The starting design is a 122-residue nanobody, modelled against a HicA family toxin from an addiction module of the Parcubacteria group. It sits across a helix, a strand and the neighbouring loops.

Target sequence: MSNDIKHKDLYLKLGNIKRAEEWLKAAETLNLRICGGGKHPYTIRDPKKPDDNGKGSLIAVIQTTLHKTINQKIFKEILKFGIPEEDIWRALDLL

Starting nanobody: QVQLAESGGGLVQAGGSLRLSCAASGRISYIFNMGWFRQAPGKERDFVAGIQWRNGNTYYADSVKGRFTITRDNYKNTLYLQMDSLKPEDTAVYYCKGLFILGGSGSVVNVWGQGTLVTVSS

Numbering runs sequentially along each chain, with no antibody scheme. Every structure and outcome here is computed rather than measured, with binding judged from the predicted interface.

In CDR1, the nanobody's F32 lies against target L24 and K25 on the helix and I34 on the strand. CDR2 covers the target's N31 to R33, and framework residue F47 meets target D52. CDR3 reaches from the target's R19 and E21 to its Y42 and the glycine loop beginning at G36. This design is the current lead until a round improves on it.

Is Y30L worth prioritizing? The nanobody's Y30, in CDR1, rests against target E28 and hydrogen-bonds to it. There is no particular reason to, as predicted binding is about unchanged. Leucine only grazes E28, while the nanobody's I101 and V108 gain contacts with the target helix. Either the hydrogen bond is worth little or those gains offset it.

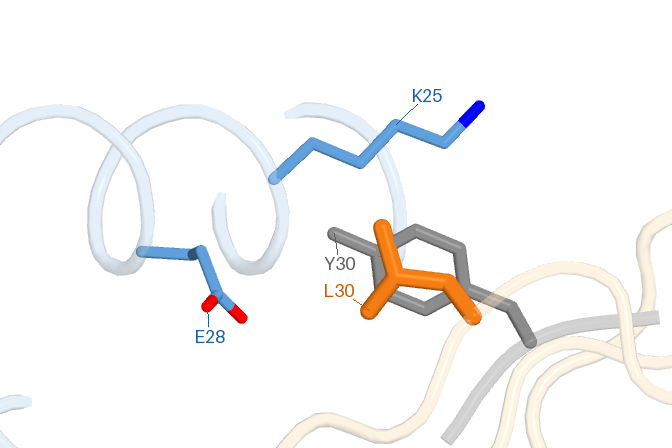
Y30L beside target K25 and E28, with the old side chain in gray, the new one in orange and target residues in blue. Throughout, dashed lines are the polar contacts of just the one model drawn; the text goes by what most predictions agree on, which may be fewer bonds.

How well does the nanobody bind after Y59P and S105G? Y59 in CDR2 lies against target R33 and P47, while S105 in CDR3 has no steady partner. Less well, the prediction says. Proline keeps R33 but loses P47, the glycine brushes target R19, and the nanobody's K97 loses its hydrogen bond to target G36. Both substitutions alter backbone flexibility, and either could be responsible.

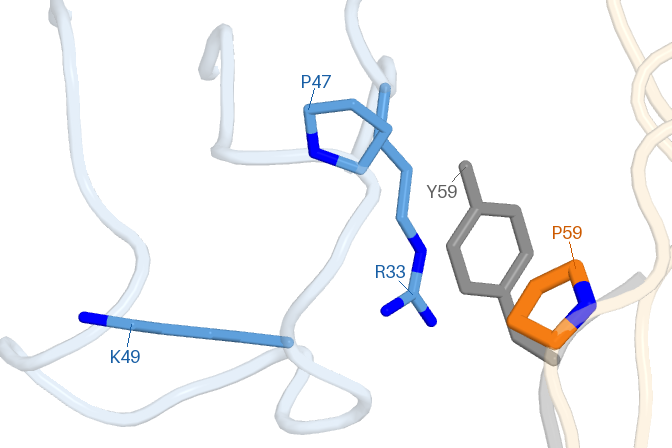
Y59P with target R33, P47 and K49.

Does N55G bind more tightly than the current lead? N55 in CDR2 hydrogen-bonds to target N31. No, it is predicted to bind about as tightly. Glycine makes no steady contact, so the bond seems dispensable, perhaps because water can satisfy the same polar groups.

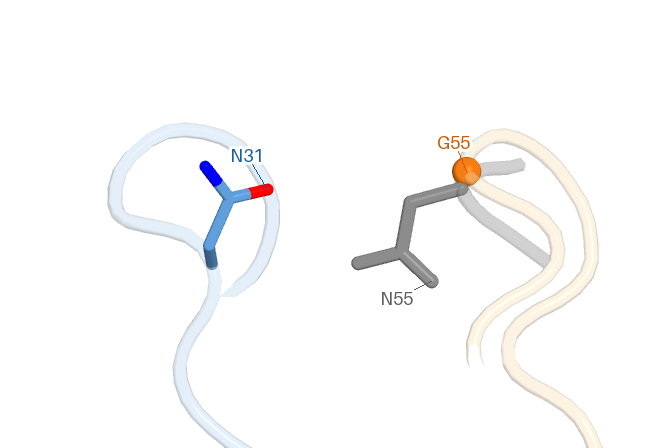
N55G beside target N31.

Would L99I disrupt binding? L99 in CDR3 sits against target Y42. No, predicted binding is greatly enhanced, and this becomes the current lead. Isoleucine touches both Y42 and C35 of the target. The nanobody's F37 now reaches target D52, and its N110 gains contact with G38 and a backbone hydrogen bond to Y42. Isoleucine branches closer to the backbone than leucine, which may fit this spot better and help seat the loop.

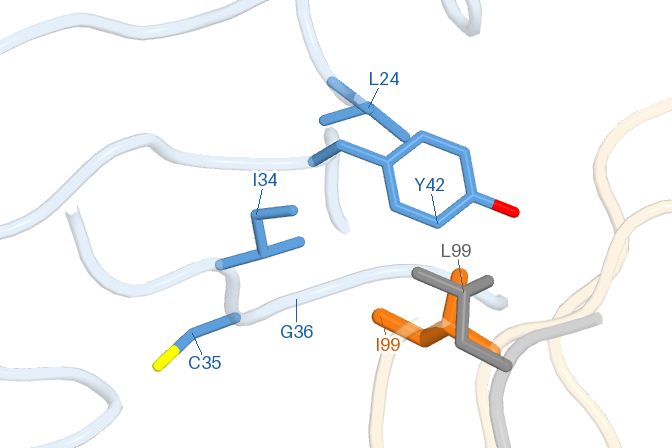
L99I among target L24, I34, C35, G36 and Y42.

Should we expect Q52E and N110H to improve things? Q52 in CDR2 contacts target R33, and N110 in CDR3 lies along G37 and G38, its backbone bonded to Y42. No, expect a steep decline. The prediction no longer settles on a reliable placement for the nanobody, so there are no new contacts to interpret. Histidine might crowd the glycine loop, or the added charge might be poorly accommodated, but the pair cannot be separated.

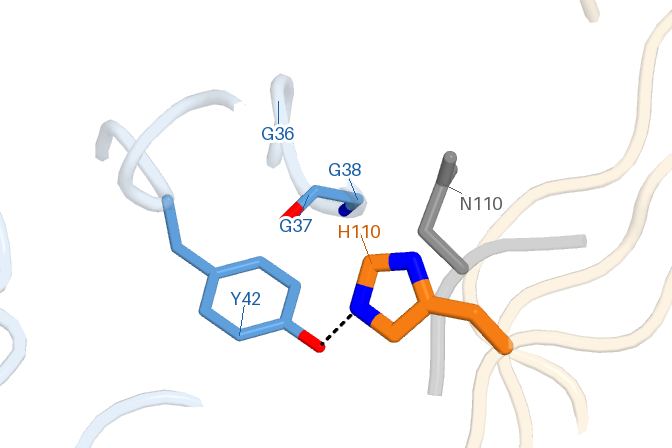
N110H with target G36, G37, G38 and Y42.

Should F32L with I99L go on the list to make? The nanobody's F32 spans target L24, K25 and I34, and I99 touches C35 and Y42. No, predicted binding falls sharply. L32 keeps only L24, L99 keeps only Y42, and the framework contacts with target D52 disappear. Undoing the earlier gain at 99 probably explains at least part of the drop, leaving the share of F32L uncertain.

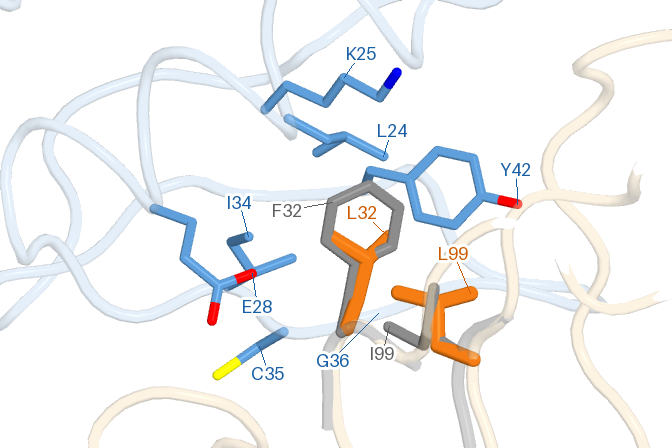
F32L and I99L with target L24, K25, E28, I34, C35, G36 and Y42.

After N110A, how well does the nanobody bind? N110 touches target G37 and G38 and bonds to Y42 through its backbone. Probably better than before, by the prediction, and it becomes the current lead. Alanine keeps the G37 contact and the backbone bond, and the nanobody's Q52 regains a hydrogen bond to the backbone of target L32. A small side chain plausibly suits the close approach to the glycine loop.

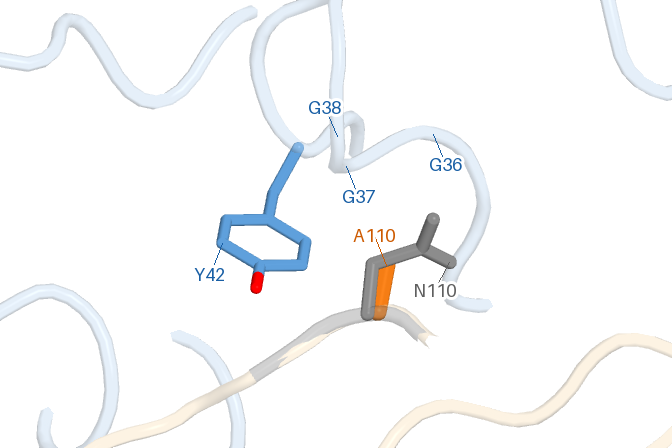
N110A beside target G36, G37, G38 and Y42.

Does G106D tighten binding relative to the current lead? G106 in CDR3 hydrogen-bonds through its backbone to target R19. No, modelled binding is about the same. Aspartate keeps that bond but forms no salt bridge with the arginine, and the nanobody's F32 loses a contact with target E28. Placing an opposite charge nearby does not guarantee a pairing.

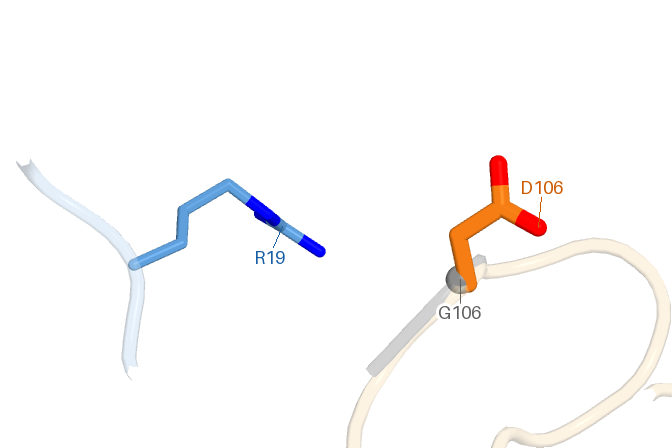
G106D beside target R19.

Would F32R disrupt binding? In the current lead, F32 lies against target L24, K25, E28 and I34. Yes, predicted binding is badly disrupted. The nanobody adopts a different pose, and arginine retains only I34. A flexible, charged side chain is probably a poor replacement for a flat ring on this largely greasy patch, even with a glutamate close by.

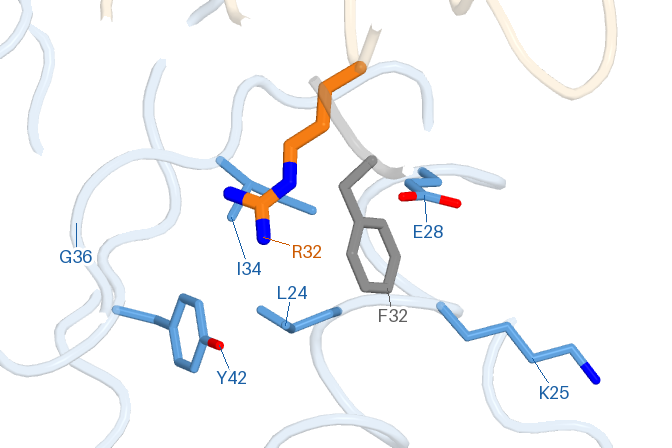
F32R with target L24, K25, E28, I34, G36 and Y42.

If we introduce F32L and I99L now that A110 is in place, should we expect improvement? F32 bridges the target's helix and strand, and I99 meets its C35 and Y42. No, expect a decline. The leucines again keep only L24 and Y42 respectively, and A110 loses its backbone bond to Y42. Both seem to cover less of the target, though their effects remain entangled.

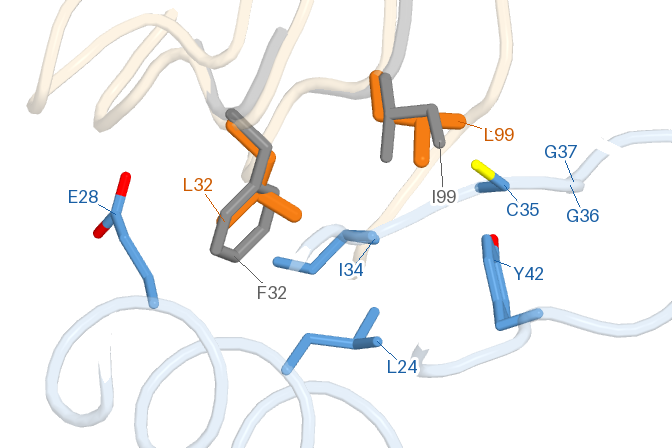
F32L and I99L with target L24, E28, I34, C35, G36, G37 and Y42.

Does R54K deserve priority? R54 in CDR2 only brushes target E28. Not particularly, since predicted binding holds steady. Lysine keeps the positive charge and the same glancing contact, so the interface sees little difference.

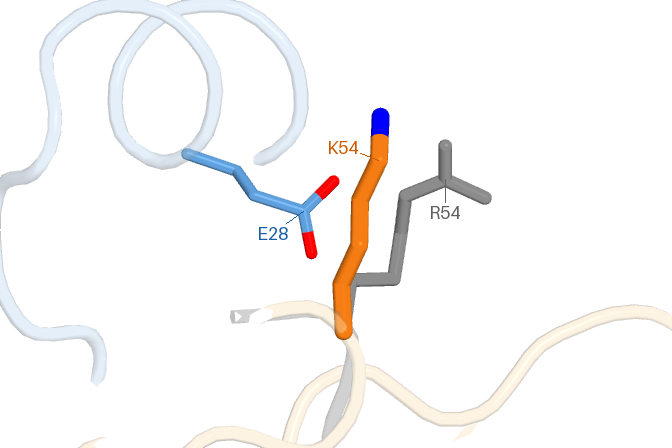
R54K beside target E28.

How does the nanobody fare after F32W? The phenylalanine covers target L24, K25, E28 and I34. It is predicted to bind less well. Tryptophan touches the same residues, but contacts shift elsewhere: the nanobody's Q52 loses its bond to target L32, while Y59 and V108 gain contacts with target P50 and E21. The larger ring may nudge the nanobody out of its best seating.

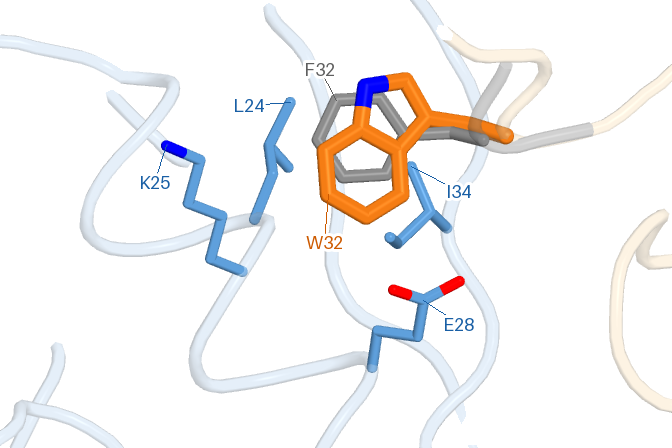
F32W against target L24, K25, E28 and I34.

Does V108H bind more tightly than the current lead? V108 in CDR3 nestles against target E21, L24 and Y42, with a backbone bond to Y42. No, far less tightly in the prediction. Histidine hydrogen-bonds to Y42 and reaches A20 but loses E21 and L24, and the nanobody's A110 and Q52 lose hydrogen bonds. A rigid, polar ring seems ill suited to the space between the target's helix and Y42.

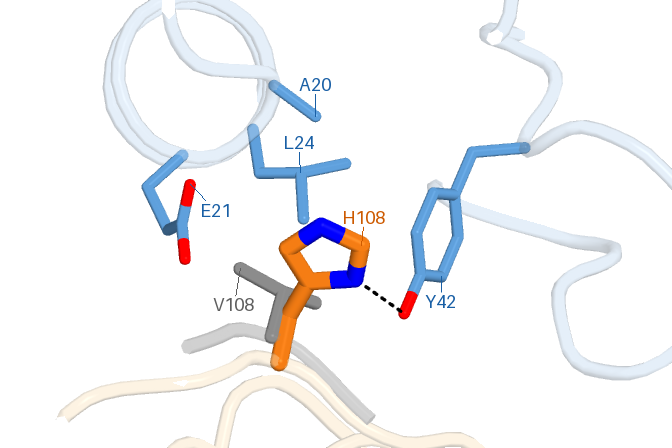
V108H among target A20, E21, L24 and Y42.

Would N33T with V108L disrupt binding? N33 in CDR1 hydrogen-bonds to the backbone of target I34, and V108 touches E21, L24 and Y42. No, predicted binding improves, and the pair joins the current lead. Threonine only skims I34, but the nanobody's Q52 now bonds to that backbone. Leucine adds A20 to valine's partners, though the backbone bond to Y42 goes. Fuller nonpolar contact at 108 is a plausible explanation, but neither substitution is tested alone.

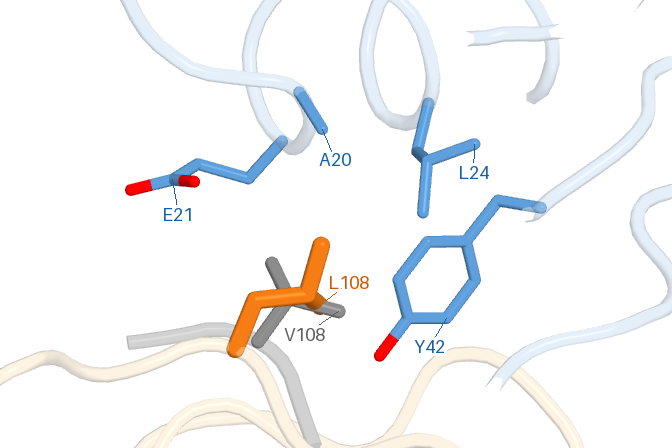
V108L among target A20, E21, L24 and Y42.

Should we expect a gain from N55Q? The nanobody's N55 still hydrogen-bonds to target N31. No, expect no meaningful change. The longer glutamine switches to target E28, resting against it and bonding to its backbone. As with glycine here, giving up N31 seems to matter little.

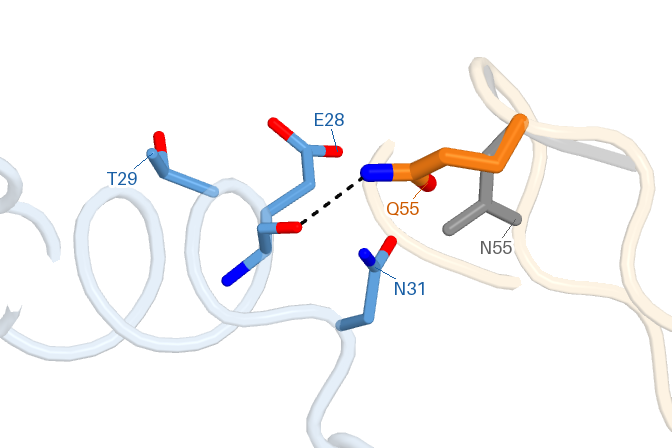
N55Q with target E28, T29 and N31.

Should L108F be prioritized? The nanobody's L108 fits among target A20, E21, L24 and Y42. No, predicted binding drops a long way. Phenylalanine touches the same residues, but the nanobody's F32 and I101 both lose contact with E21. The ring may be too bulky, holding its neighbours off the helix, so being hydrophobic is apparently not enough.

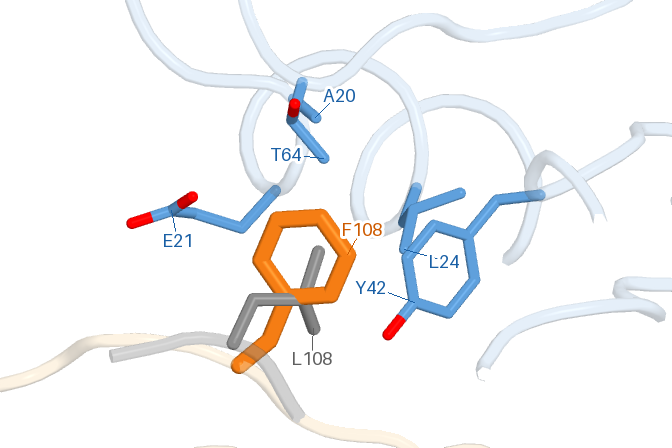
L108F with target A20, E21, L24, Y42 and T64.

How well does the nanobody bind after R54L? In the current lead, R54 rests against target E28. About as well as before, the prediction suggests. Leucine keeps that contact without any charge. Together with the lysine result, this implies that attraction between position 54 and E28 contributes little.

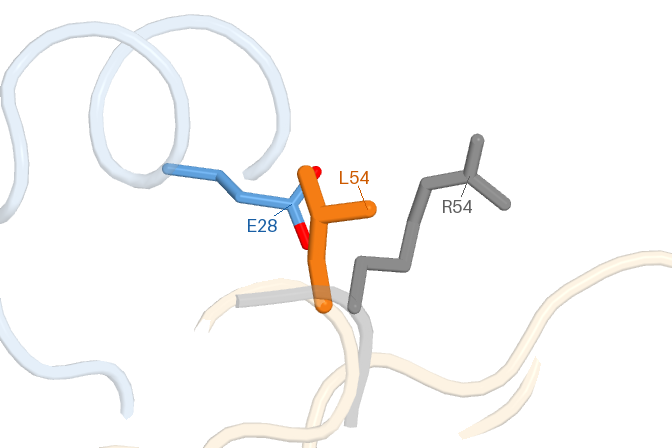
R54L beside target E28.

Does L108D bind more tightly than the current lead? L108 contacts the target helix at A20, E21 and L24, as well as Y42. No, predicted binding is much weaker. Aspartate touches and hydrogen-bonds to Y42, but gives up the helix contacts and puts a negative charge near E21. The nanobody's Q52 also loses its hold on target R33 and I34. Repulsion and lost nonpolar contact probably both contribute.

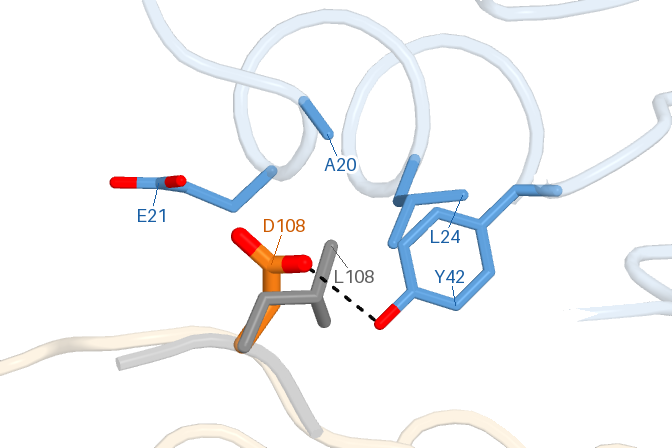
L108D among target A20, E21, L24 and Y42.

Would V109L disrupt binding? V109 in CDR3 makes only slight contact with target Y42. No, predicted binding looks undisturbed, and the current lead stays. Leucine is just as marginal a contact, suggesting that this side chain points mostly away from the target.

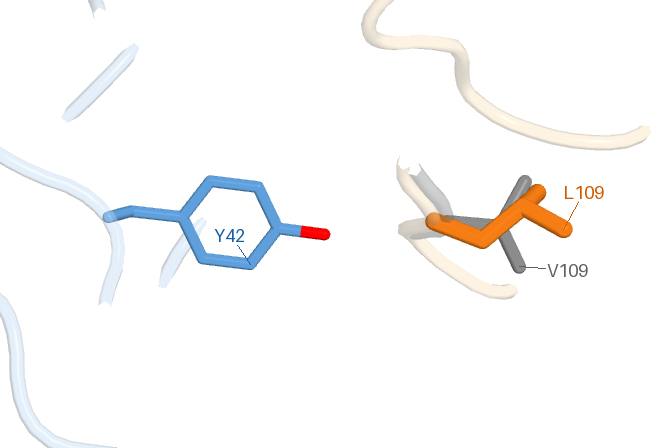
V109L beside target Y42.

The best design overall carries L99I, N110A, N33T and V108L. It is predicted to bind far better than the start, with a confidently modelled interface.

Final nanobody: QVQLAESGGGLVQAGGSLRLSCAASGRISYIFTMGWFRQAPGKERDFVAGIQWRNGNTYYADSVKGRFTITRDNYKNTLYLQMDSLKPEDTAVYYCKGIFILGGSGSLVAVWGQGTLVTVSS

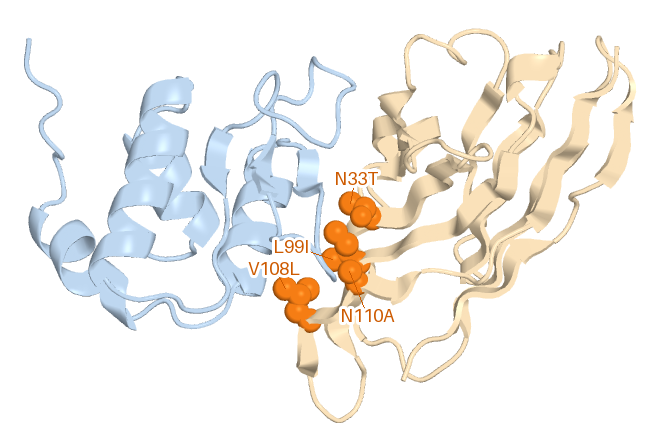
The final complex, with the target in pale blue, the nanobody in pale orange and side chains that differ from the start as orange spheres.

For this target, the predictions favor closely fitted nonpolar side chains where its helix, its strand and Y42 meet. The nanobody's position 32 does best with phenylalanine, spanning target L24, K25 and I34. Position 99 favors isoleucine over leucine against C35 and Y42. Position 108 favors a medium aliphatic side chain between the helix and Y42, with leucine, alongside T33, in the best design. Position 110 favors a small alanine beside the glycine loop. Around this core, the best model retains hydrogen bonds from the nanobody's Q52 and K97 to the target backbone, and contacts from Y59, F37 and F47, although their individual worth is not established.

The predictions argue against arginine or tryptophan at 32 and against rings or a negative charge at 108, even when the newcomer keeps every contact or offers a hydrogen bond. The pairs Y59P with S105G, Q52E with N110H, and F32L with I99L are also disfavored. Nanobody positions 30, 54, 55, 106 and 109 tolerate the substitutions tried but show no predicted gain, so attention is better spent on side-chain size and shape in the core.